# Swapping residues in a nanobody against CutA

The target was CutA, a periplasmic divalent cation tolerance protein from Alphaproteobacteria, and the binder was a 113-residue nanobody.

Target sequence: MTEAAKGVIVLYTTWPDRESVERAAGRLLEDRLIACANILGESRSIYRWEGEVQSEREIIALFKTSAGAAERTRDALLALHPYDEPCILALESTAPLSASGFTDWVREQTA

Starting nanobody: QVQLVESGGGLVQPGRSLRLSCAASGYNLRRVTLAWYRQAPGKQRELVASILSSGSADYADSVKGRFTISRDNGKNTVYLQMNSLKPEDTAVYYCNVGNGLYWGQGTQVTVSS

Co-folded model of the target and the binder:
């Protein structure tokens, strides 16, 4: 009931290269799971892995989807992502403070 | 420029062993899922084995107990040890990186008496 009134869900993600994120964005758009993707420039990721601190270049991408499509979008990302433990973080927007025309458009693109 | 170079295929008699290798350049394998697939003539490509970054592996029922997938992140390489080979293992074997993202050229394995 109130899920349809929720704002855009933004999936915060990181990727090892541009080809992987562009493949994912294209497939998610084709399947109507997202309304758009914002692919940012390279970032420096610093993290612990198998007991060692790593420093690598990654690409941050933001996927805009609706509350109704978010779970399916997460599952599709898990299947498409080259990492087996990828960063996929769902961030809720505040619907009353978001531009309603944009949030409506996201809902339409992901119906 | 990601390159996957497979090696180790060949013609062998039933019961013998082969070890396939797939070395990657231009791509760090540390955090990615790695897999071997195979395709026999006239058949669909099928998953043979996969291995997570943790080293946890899964196998097709037809090869379980005979094949072992492994990874060496220091050499940026994935391996498939194939023991007790059977004629039905005859196929082109492909390494796969990143859940379908990158594929090797394939290496032929032929098992015949």
């Amino acid at each position: 009931m109130t899920e349809a009134a929720k704002g855009v869900i933004v999936l915060y993600t990181t990727w090892p290269d541009r080809e992987s994120v562009e493949r994912a964005a294209g497939r998610l758009l084709e399947d109507r799971l997202i309304a758009c993707a914002n692919i940012l420039g390279e970032s420096r990721s610093i993290y612990r892995w198998e007991g060692e601190v790593q420093s690598e270049r990654e690409i941050i991408a933001l996927f805009k989807t609706s509350a109704g499509a978010a779970e399916r979008t997460r599952d599709a990302l898990l299947a498409l992502h080259p990492y087996d433990e990828p960063c996929i973080l769902a961030l809720e927007s505040t619907a009353p403070l978001s531009a309603s025309g944009f949030t409506d458009w996201v809902r339409e693109q992901t119906a | 420029q990601v390159q996957l170079v497979e090696s180790g295929g060949g013609l062998v008699q039933p019961g013998r062993s082969l070890r396939l290798s797939c070395a990657a350049s231009g791509y760090n394998l540390r955090r990615v899922t790695l897999a071997w697939y195979r395709q026999a003539p006239g058949k669909q490509r099928e998953l043979v084995a996969s291995i997570l970054s943790s080293g946890s592996a899964d196998y097709a029922d037809s090869v379980k107990g005979r094949f072992t997938i492994s990874r060496d992140n220091g050499k940026n390489t994935v391996y498939l040890q194939m023991n007790s080979l059977k004629p039905e293992d005859t196929a082109v074997y492909y390494c796969n990186v990143g859940n379908g993202l990158y594929w090797g050229q394939g290496t032929q394995v032929t098992v015949s008496s």

The site on CutA ran from P16, D17 and a neighboring helix (E19, S20, R23), across the H81–D84 loop, to strands bearing Y47, W49, Q54, E56 and E58. It mixed exposed rings with acidic side chains. Numbering is sequential along each chain and follows no antibody scheme.

All structures and outcomes here were computed from predicted models of the interface, not measured. Every swap was made in the nanobody, and each variant was compared with the current lead, initially the starting design.

## N28S, R30G and D58N

Together, N28S, R30G and D58N were predicted to diminish binding. In CDR1, R30 had packed against target W49 and Q54, hydrogen-bonded to Q54 and formed a salt bridge with E56. Glycine only grazed W49. Position 28 stayed marginal and position 58 had no steady contact, so losing the arginine was the likeliest cause.

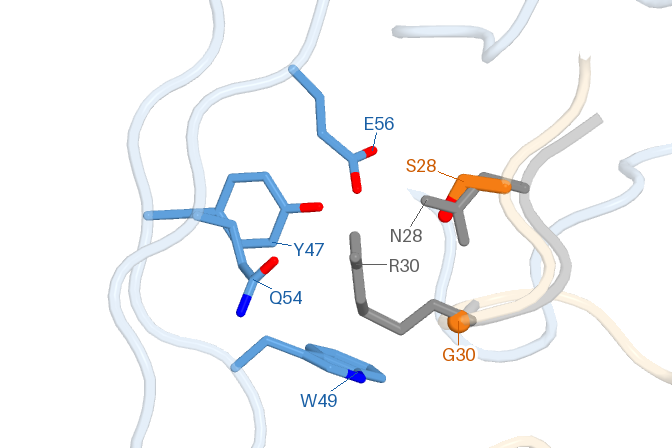
R30G and N28S near target W49, Q54 and E56, with old side chains gray, new ones orange and target residues blue. Only one of the repeated predictions is pictured each time, with dashes for its possible hydrogen bonds; the text goes by what most predictions agree on, which may be fewer bonds.

## R30W, R31G and Y102N

The variant with R30W, R31G and Y102N was expected to be a much weaker binder, and it could not be placed reliably. R31 had lain against target Y47, W49 and Y83 while pairing with E58, and Y102 in CDR3 had hydrogen-bonded to target D17. Removing both arginines beside an acidic surface was plausibly costly.

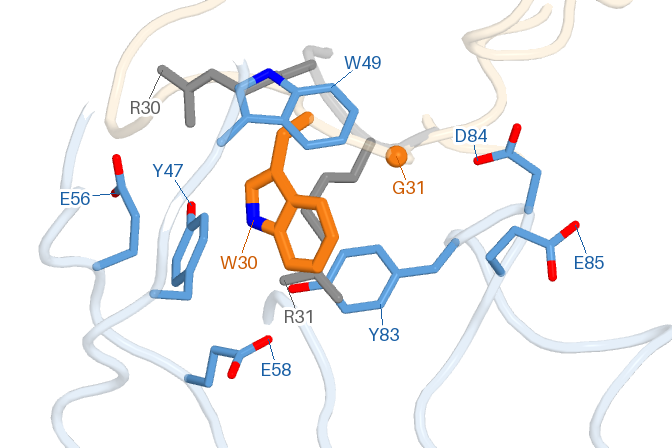
R31G and R30W with target Y47, W49, E56, E58 and Y83.

## Y27F

On its own, Y27F was predicted to stabilize the complex, and it became the current lead. The CDR1 tyrosine had packed on target P16, whereas phenylalanine lay against both P16 and D17. The hydroxyl had made no hydrogen bond to the target, and dropping it perhaps let the ring settle closer.

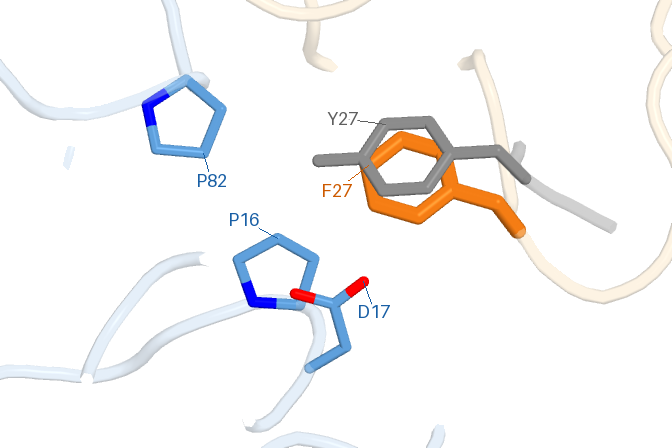
Y27F with target P16, D17 and P82.

## F27S, R30G and Y102L

The predicted effect of F27S, R30G and Y102L was strongly negative, with no trustworthy pose. The swaps removed the ring on target P16, the salt bridge to target E56 and the hydrogen bond to target D17 all at once, so their shares could not be separated.

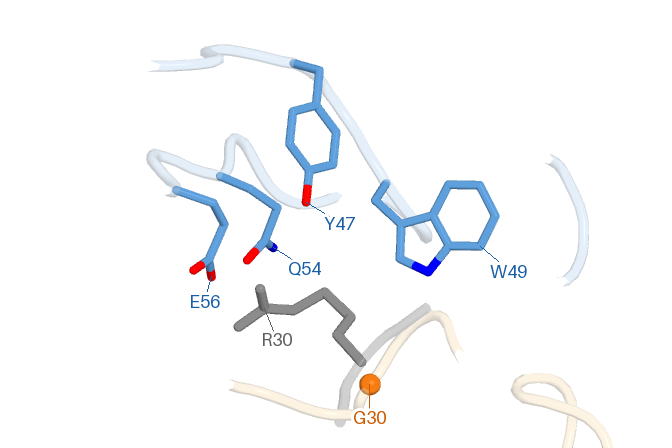
R30G with target Y47, W49, Q54 and E56.

## R30S, R31W and L101K

Combining R30S, R31W and L101K was predicted to destabilize the complex severely, and the binding mode was left uncertain. Neither serine nor tryptophan could replace the charges facing target E56 and E58. Lysine also put a positive charge where L101 had rested against the target helix, including R23.

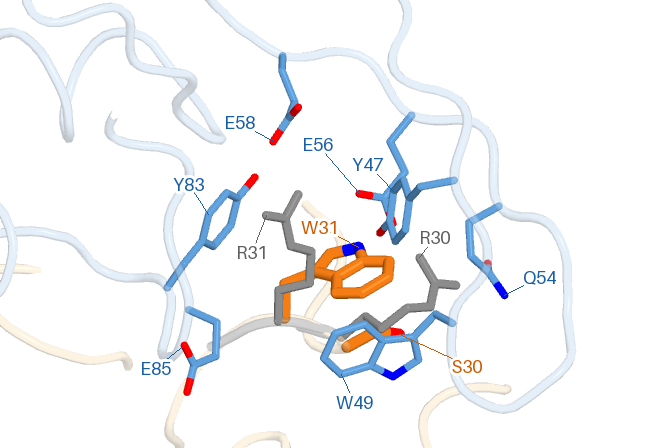
R31W and R30S, laid onto the earlier design's pose, with target Y47, W49, E56, E58 and Y83.

## L52K, S53A and L101V

L52K, S53A and L101V were predicted to boost binding, and all were carried forward. In CDR2, K52 only brushed target D84, where leucine had packed. A53 gave up serine's side-chain hydrogen bond to D84 but kept the backbone one, and packed on target W49 and D84. V101 withdrew from the target helix and retained P82, which the nanobody's F27 now reached too. Closer seating on the loop might have helped, though these mixed changes did not clearly explain the gain.

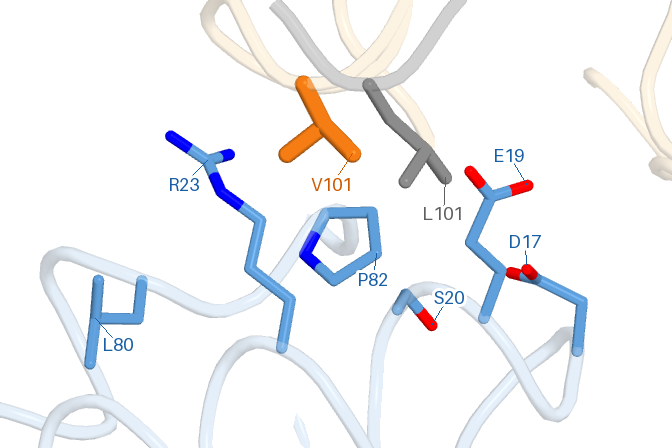
L101V with target E19, S20, R23 and P82.

## F27N, N28S and N99M

A variant carrying F27N, N28S and N99M was inferior by the score. N27 hydrogen-bonded to target D17 and the P16 backbone, but lost the ring's packing on D17 and P82. S28 dropped the hydrogen bond that N28 now made to target E56, and M99 lost the light contact N99 had with the target loop. The new polar bonds apparently did not cover these losses.

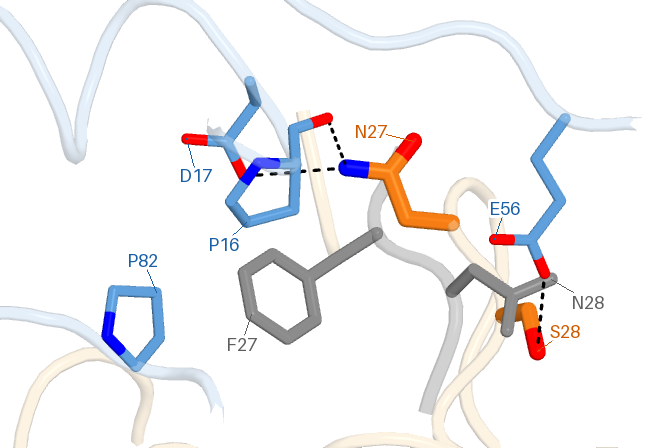
F27N and N28S with target P16, D17, E56 and P82.

## R31K, L34K and G55N

With R31K, L34K and G55N, the nanobody was expected to be a stronger binder, and this became the current lead. K31 reproduced arginine's packing on target Y47, W49 and Y83, its salt bridge to E58 and its backbone bond to D84. Positions 34 and 55 made no steady contact before or after. Framework R71, however, gained a salt bridge to target E50, suggesting an indirect benefit.

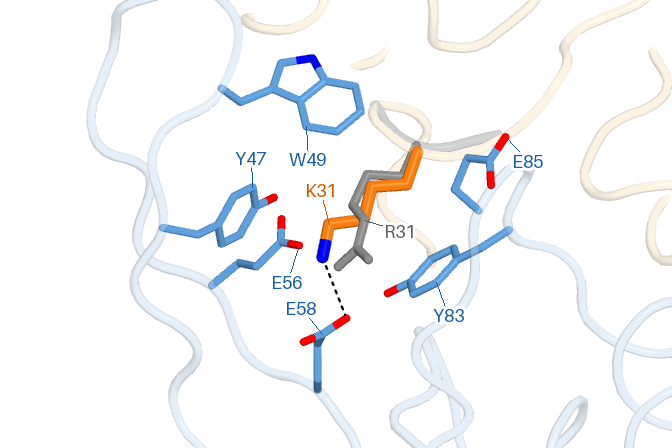
R31K with target Y47, W49, E58 and Y83.

## N28S, T33S and S54D

N28S, T33S and S54D left predicted binding essentially unchanged, so the current lead stayed. S28 kept the hydrogen bond to target E56 this time, and S33 preserved threonine's backbone and side-chain bonds to target D84, as a hydroxyl could. D54 lost only a glancing contact with D84.

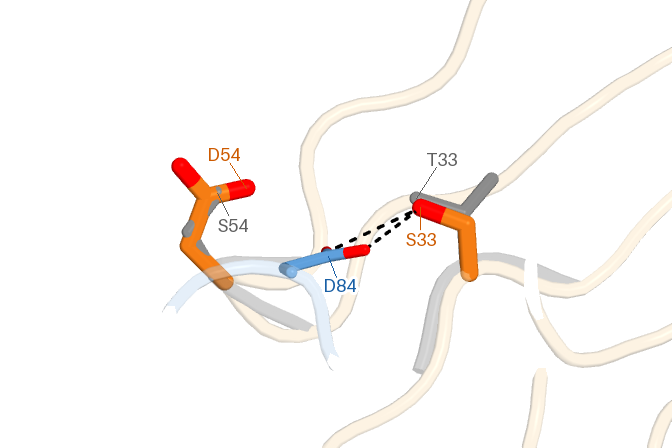
T33S and S54D with target D84.

## F27G, R30W and G98K

The swaps F27G, R30W and G98K were predicted to diminish binding sharply and yielded no dependable pose. They removed the ring against target P16, D17 and P82, took away the charge facing E56, and inserted a long chain where CDR3 had skimmed P82. Any of these could have contributed.

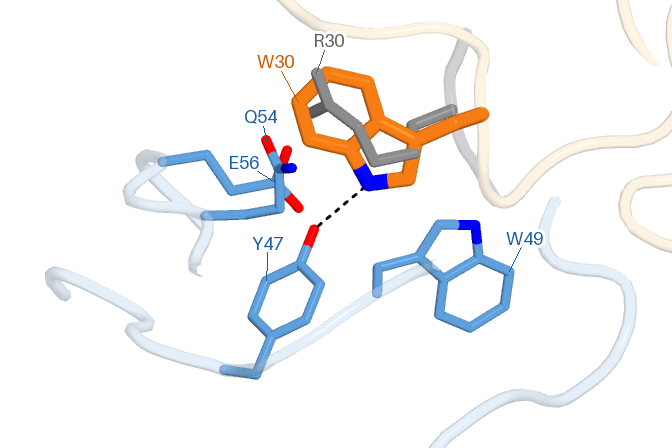
R30W with target Y47, W49, Q54 and E56.

## V32K, N99W and Y102F

For V32K, N99W and Y102F, the predicted effect was strongly negative, and the model could not settle on a placement. V32 had packed on target P82 and Y83, a nonpolar spot probably ill suited to lysine. N99 had hydrogen-bonded to the target's H81 backbone, and Y102 to D17 and the S20 backbone. Tryptophan added bulk, while phenylalanine lacked the hydroxyl.

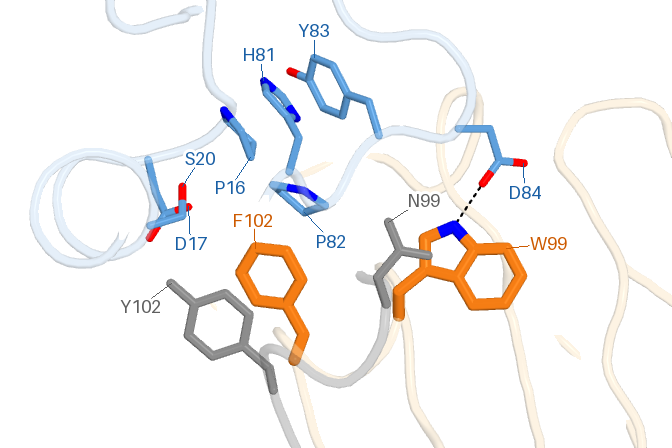
Y102F and N99W with target D17, S20, H81 and P82.

## F27A, R30K and G98I

The combination of F27A, R30K and G98I was far inferior by the score. K30 kept arginine's contacts with target W49, Q54 and E56, but A27 retained only P16. I98 still just skimmed target P82, while its neighbor N99 gained contacts with target R23, A79 and L80, and Y102 lost its bond to target S20. Reduced packing and a shifted CDR3 were plausible causes.

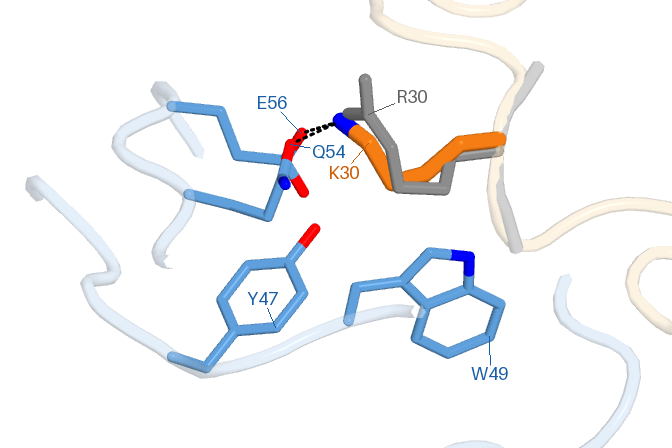
R30K with target Y47, W49, Q54 and E56.

## F27R, S54R and Y102L

F27R, S54R and Y102L were predicted to destabilize the complex substantially. R27 formed a salt bridge with target D17 and R54 packed on target W49. Yet position 27 lost target P82, L102 made no steady contact, and N28 lost its bond to target E56. Adding positive charge near an acidic surface was evidently not sufficient.

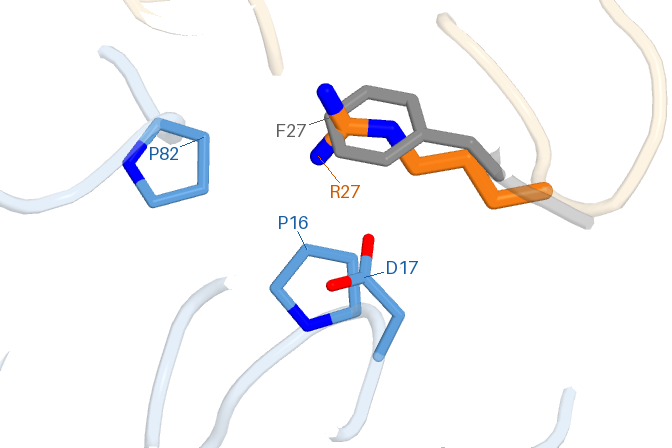
F27R with target P16, D17 and P82.

## G26A, F27M and Y102V

The variant with G26A, F27M and Y102V was about level by the score and was not adopted. A26, like glycine, only grazed target P16 and D17. M27 packed on P16 alone, and V102 lost all of tyrosine's steady contacts. The contacts did not explain the tie, but it showed that neither ring was indispensable in this setting.

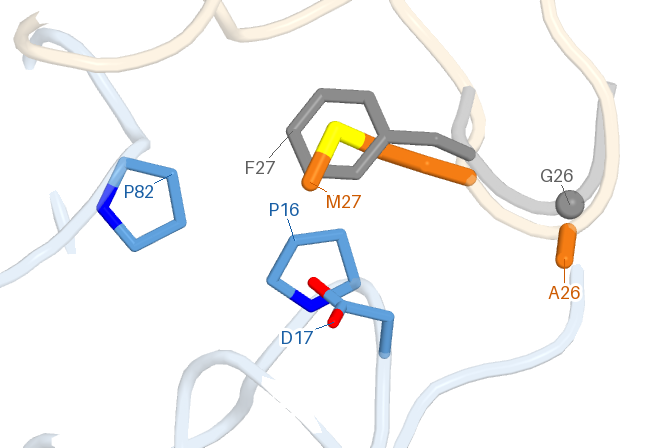
F27M and G26A with target P16, D17 and P82.

## V32I

V32I alone had a neutral predicted effect, and valine was retained. Isoleucine packed on the same target residues, P82 and Y83, while F27 and Y102 lost some packing elsewhere. The spot seemed to accept a slightly larger hydrophobic group without rewarding it.

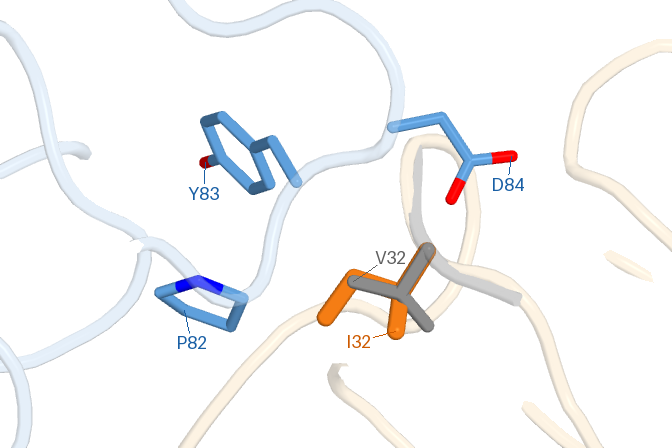
V32I with target P82, Y83 and D84.

## F27V, S54Q and G98D

With F27V, S54Q and G98D, the nanobody was expected to be a far weaker binder. D98 gained a salt bridge to target R23 and packed on P82, while Q54 of the nanobody made only faint contacts. V27 lost steady contact altogether, and the nanobody's V2 and Y102 no longer packed on target D17. Loosening that edge probably outweighed the new charge pair.

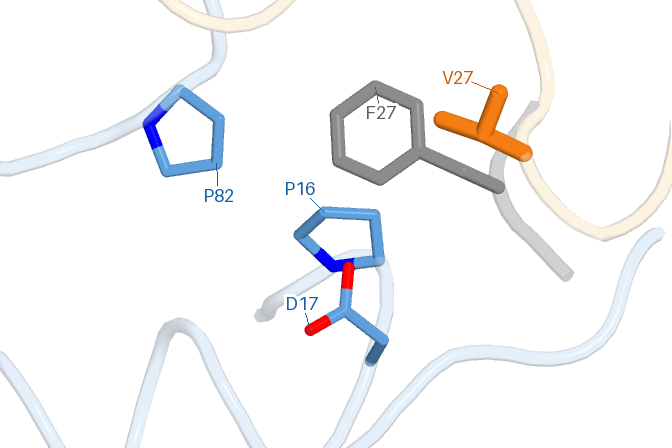
F27V with target P16, D17 and P82.

## K31R

Reverting with K31R made no appreciable difference to predicted binding, so lysine stayed. Both residues packed on target Y47, W49 and Y83 and paired with E58. Either long, positive side chain appeared suitable, which suggested that the earlier gain had owed more to L34K, G55N or both.

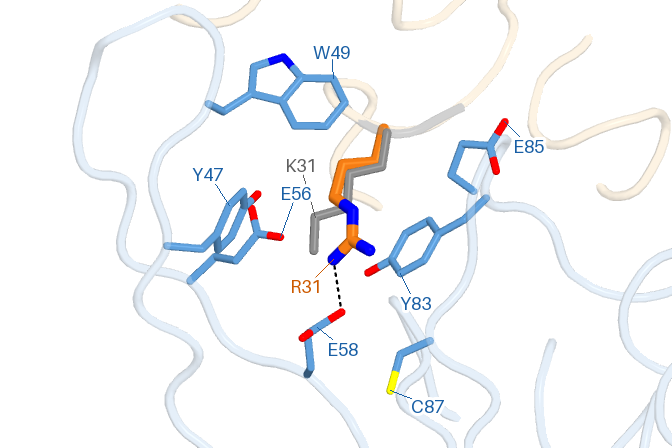
K31R with target Y47, W49, E58 and Y83.

## N28D, T33G and K52S

N28D, T33G and K52S were predicted to diminish binding greatly. D28 replaced a hydrogen bond to target E56 with a like charge close by. G33 kept the backbone bond to target D84 but lost the side-chain one, and S52 remained peripheral while removing a positive charge near D84. Repulsion and the missing hydroxyl were both reasonable suspects.

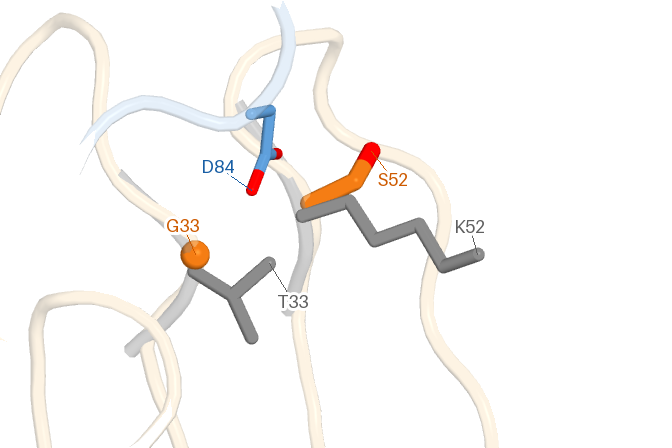
T33G and K52S with target D84.

## A53K

The single swap A53K was predicted to destabilize the complex markedly. Lysine still packed on target W49 and gained a salt bridge to E85, but lost alanine's packing and backbone bond with D84. The nanobody's R30 also lost its bonds to target Q54 and E56. The long chain probably did not fit without disturbing the neighboring interface.

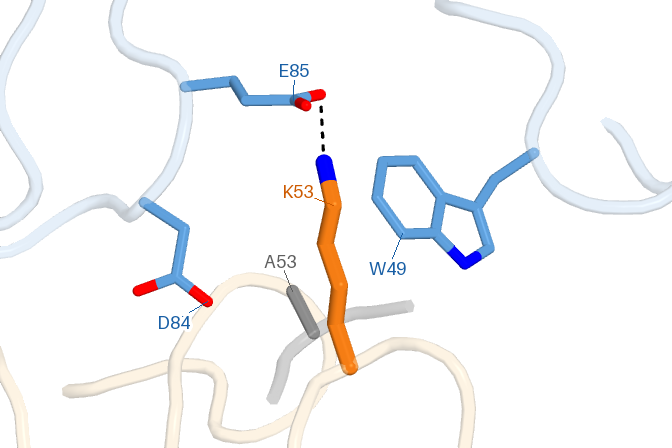
A53K with target W49, D84 and E85.

## The resulting design

The best design carried Y27F, R31K, L34K, L52K, S53A, G55N and L101V. It was far superior to the start by the score, although its predicted interface was only moderately confident.

Final nanobody: QVQLVESGGGLVQPGRSLRLSCAASGFNLRKVTKAWYRQAPGKQRELVASIKASNSADYADSVKGRFTISRDNGKNTVYLQMNSLKPEDTAVYYCNVGNGVYWGQGTQVTVSS

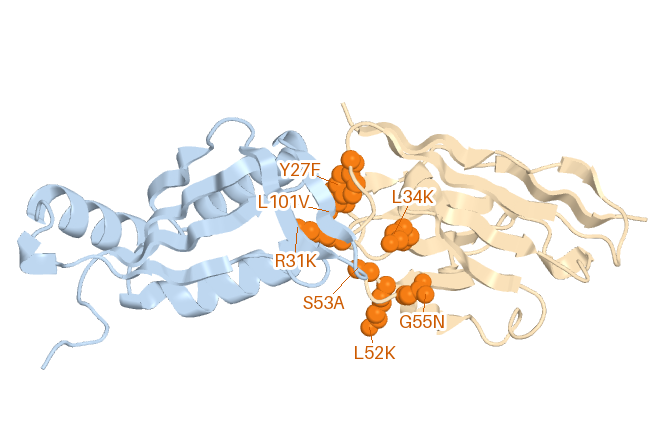
The whole final complex, with CutA pale blue, the nanobody pale orange and side chains that differ from the start as orange spheres.

## What the predictions favored against CutA

CDR1 carried most of the modelled interface. The predictions favored long, positive side chains at nanobody positions 30 and 31, lying against the target's aromatic rings and reaching E56 and E58. Arginine and lysine were interchangeable at 31, whereas every variant that replaced R30 fared worse, always alongside other swaps. Position 32 suited valine or isoleucine against target P82 and Y83. Positions 28 and 33 suited neutral hydrogen-bond donors facing target E56 and D84, respectively.

At nanobody position 27, phenylalanine was favored over tyrosine against target P16, and methionine was tolerated in one combination. Position 53 called for a small residue that preserved the backbone bond to target D84. N99, Y102 and framework R71 supplied further contacts, though Y102 could be replaced in one setting.

The predictions argued against an acid beside target E56 and a long side chain at nanobody position 53. Less directly, they disfavored small or polar residues at 27 and replacements for G98. New salt bridges did not pay in variants that also lost established packing and hydrogen bonds.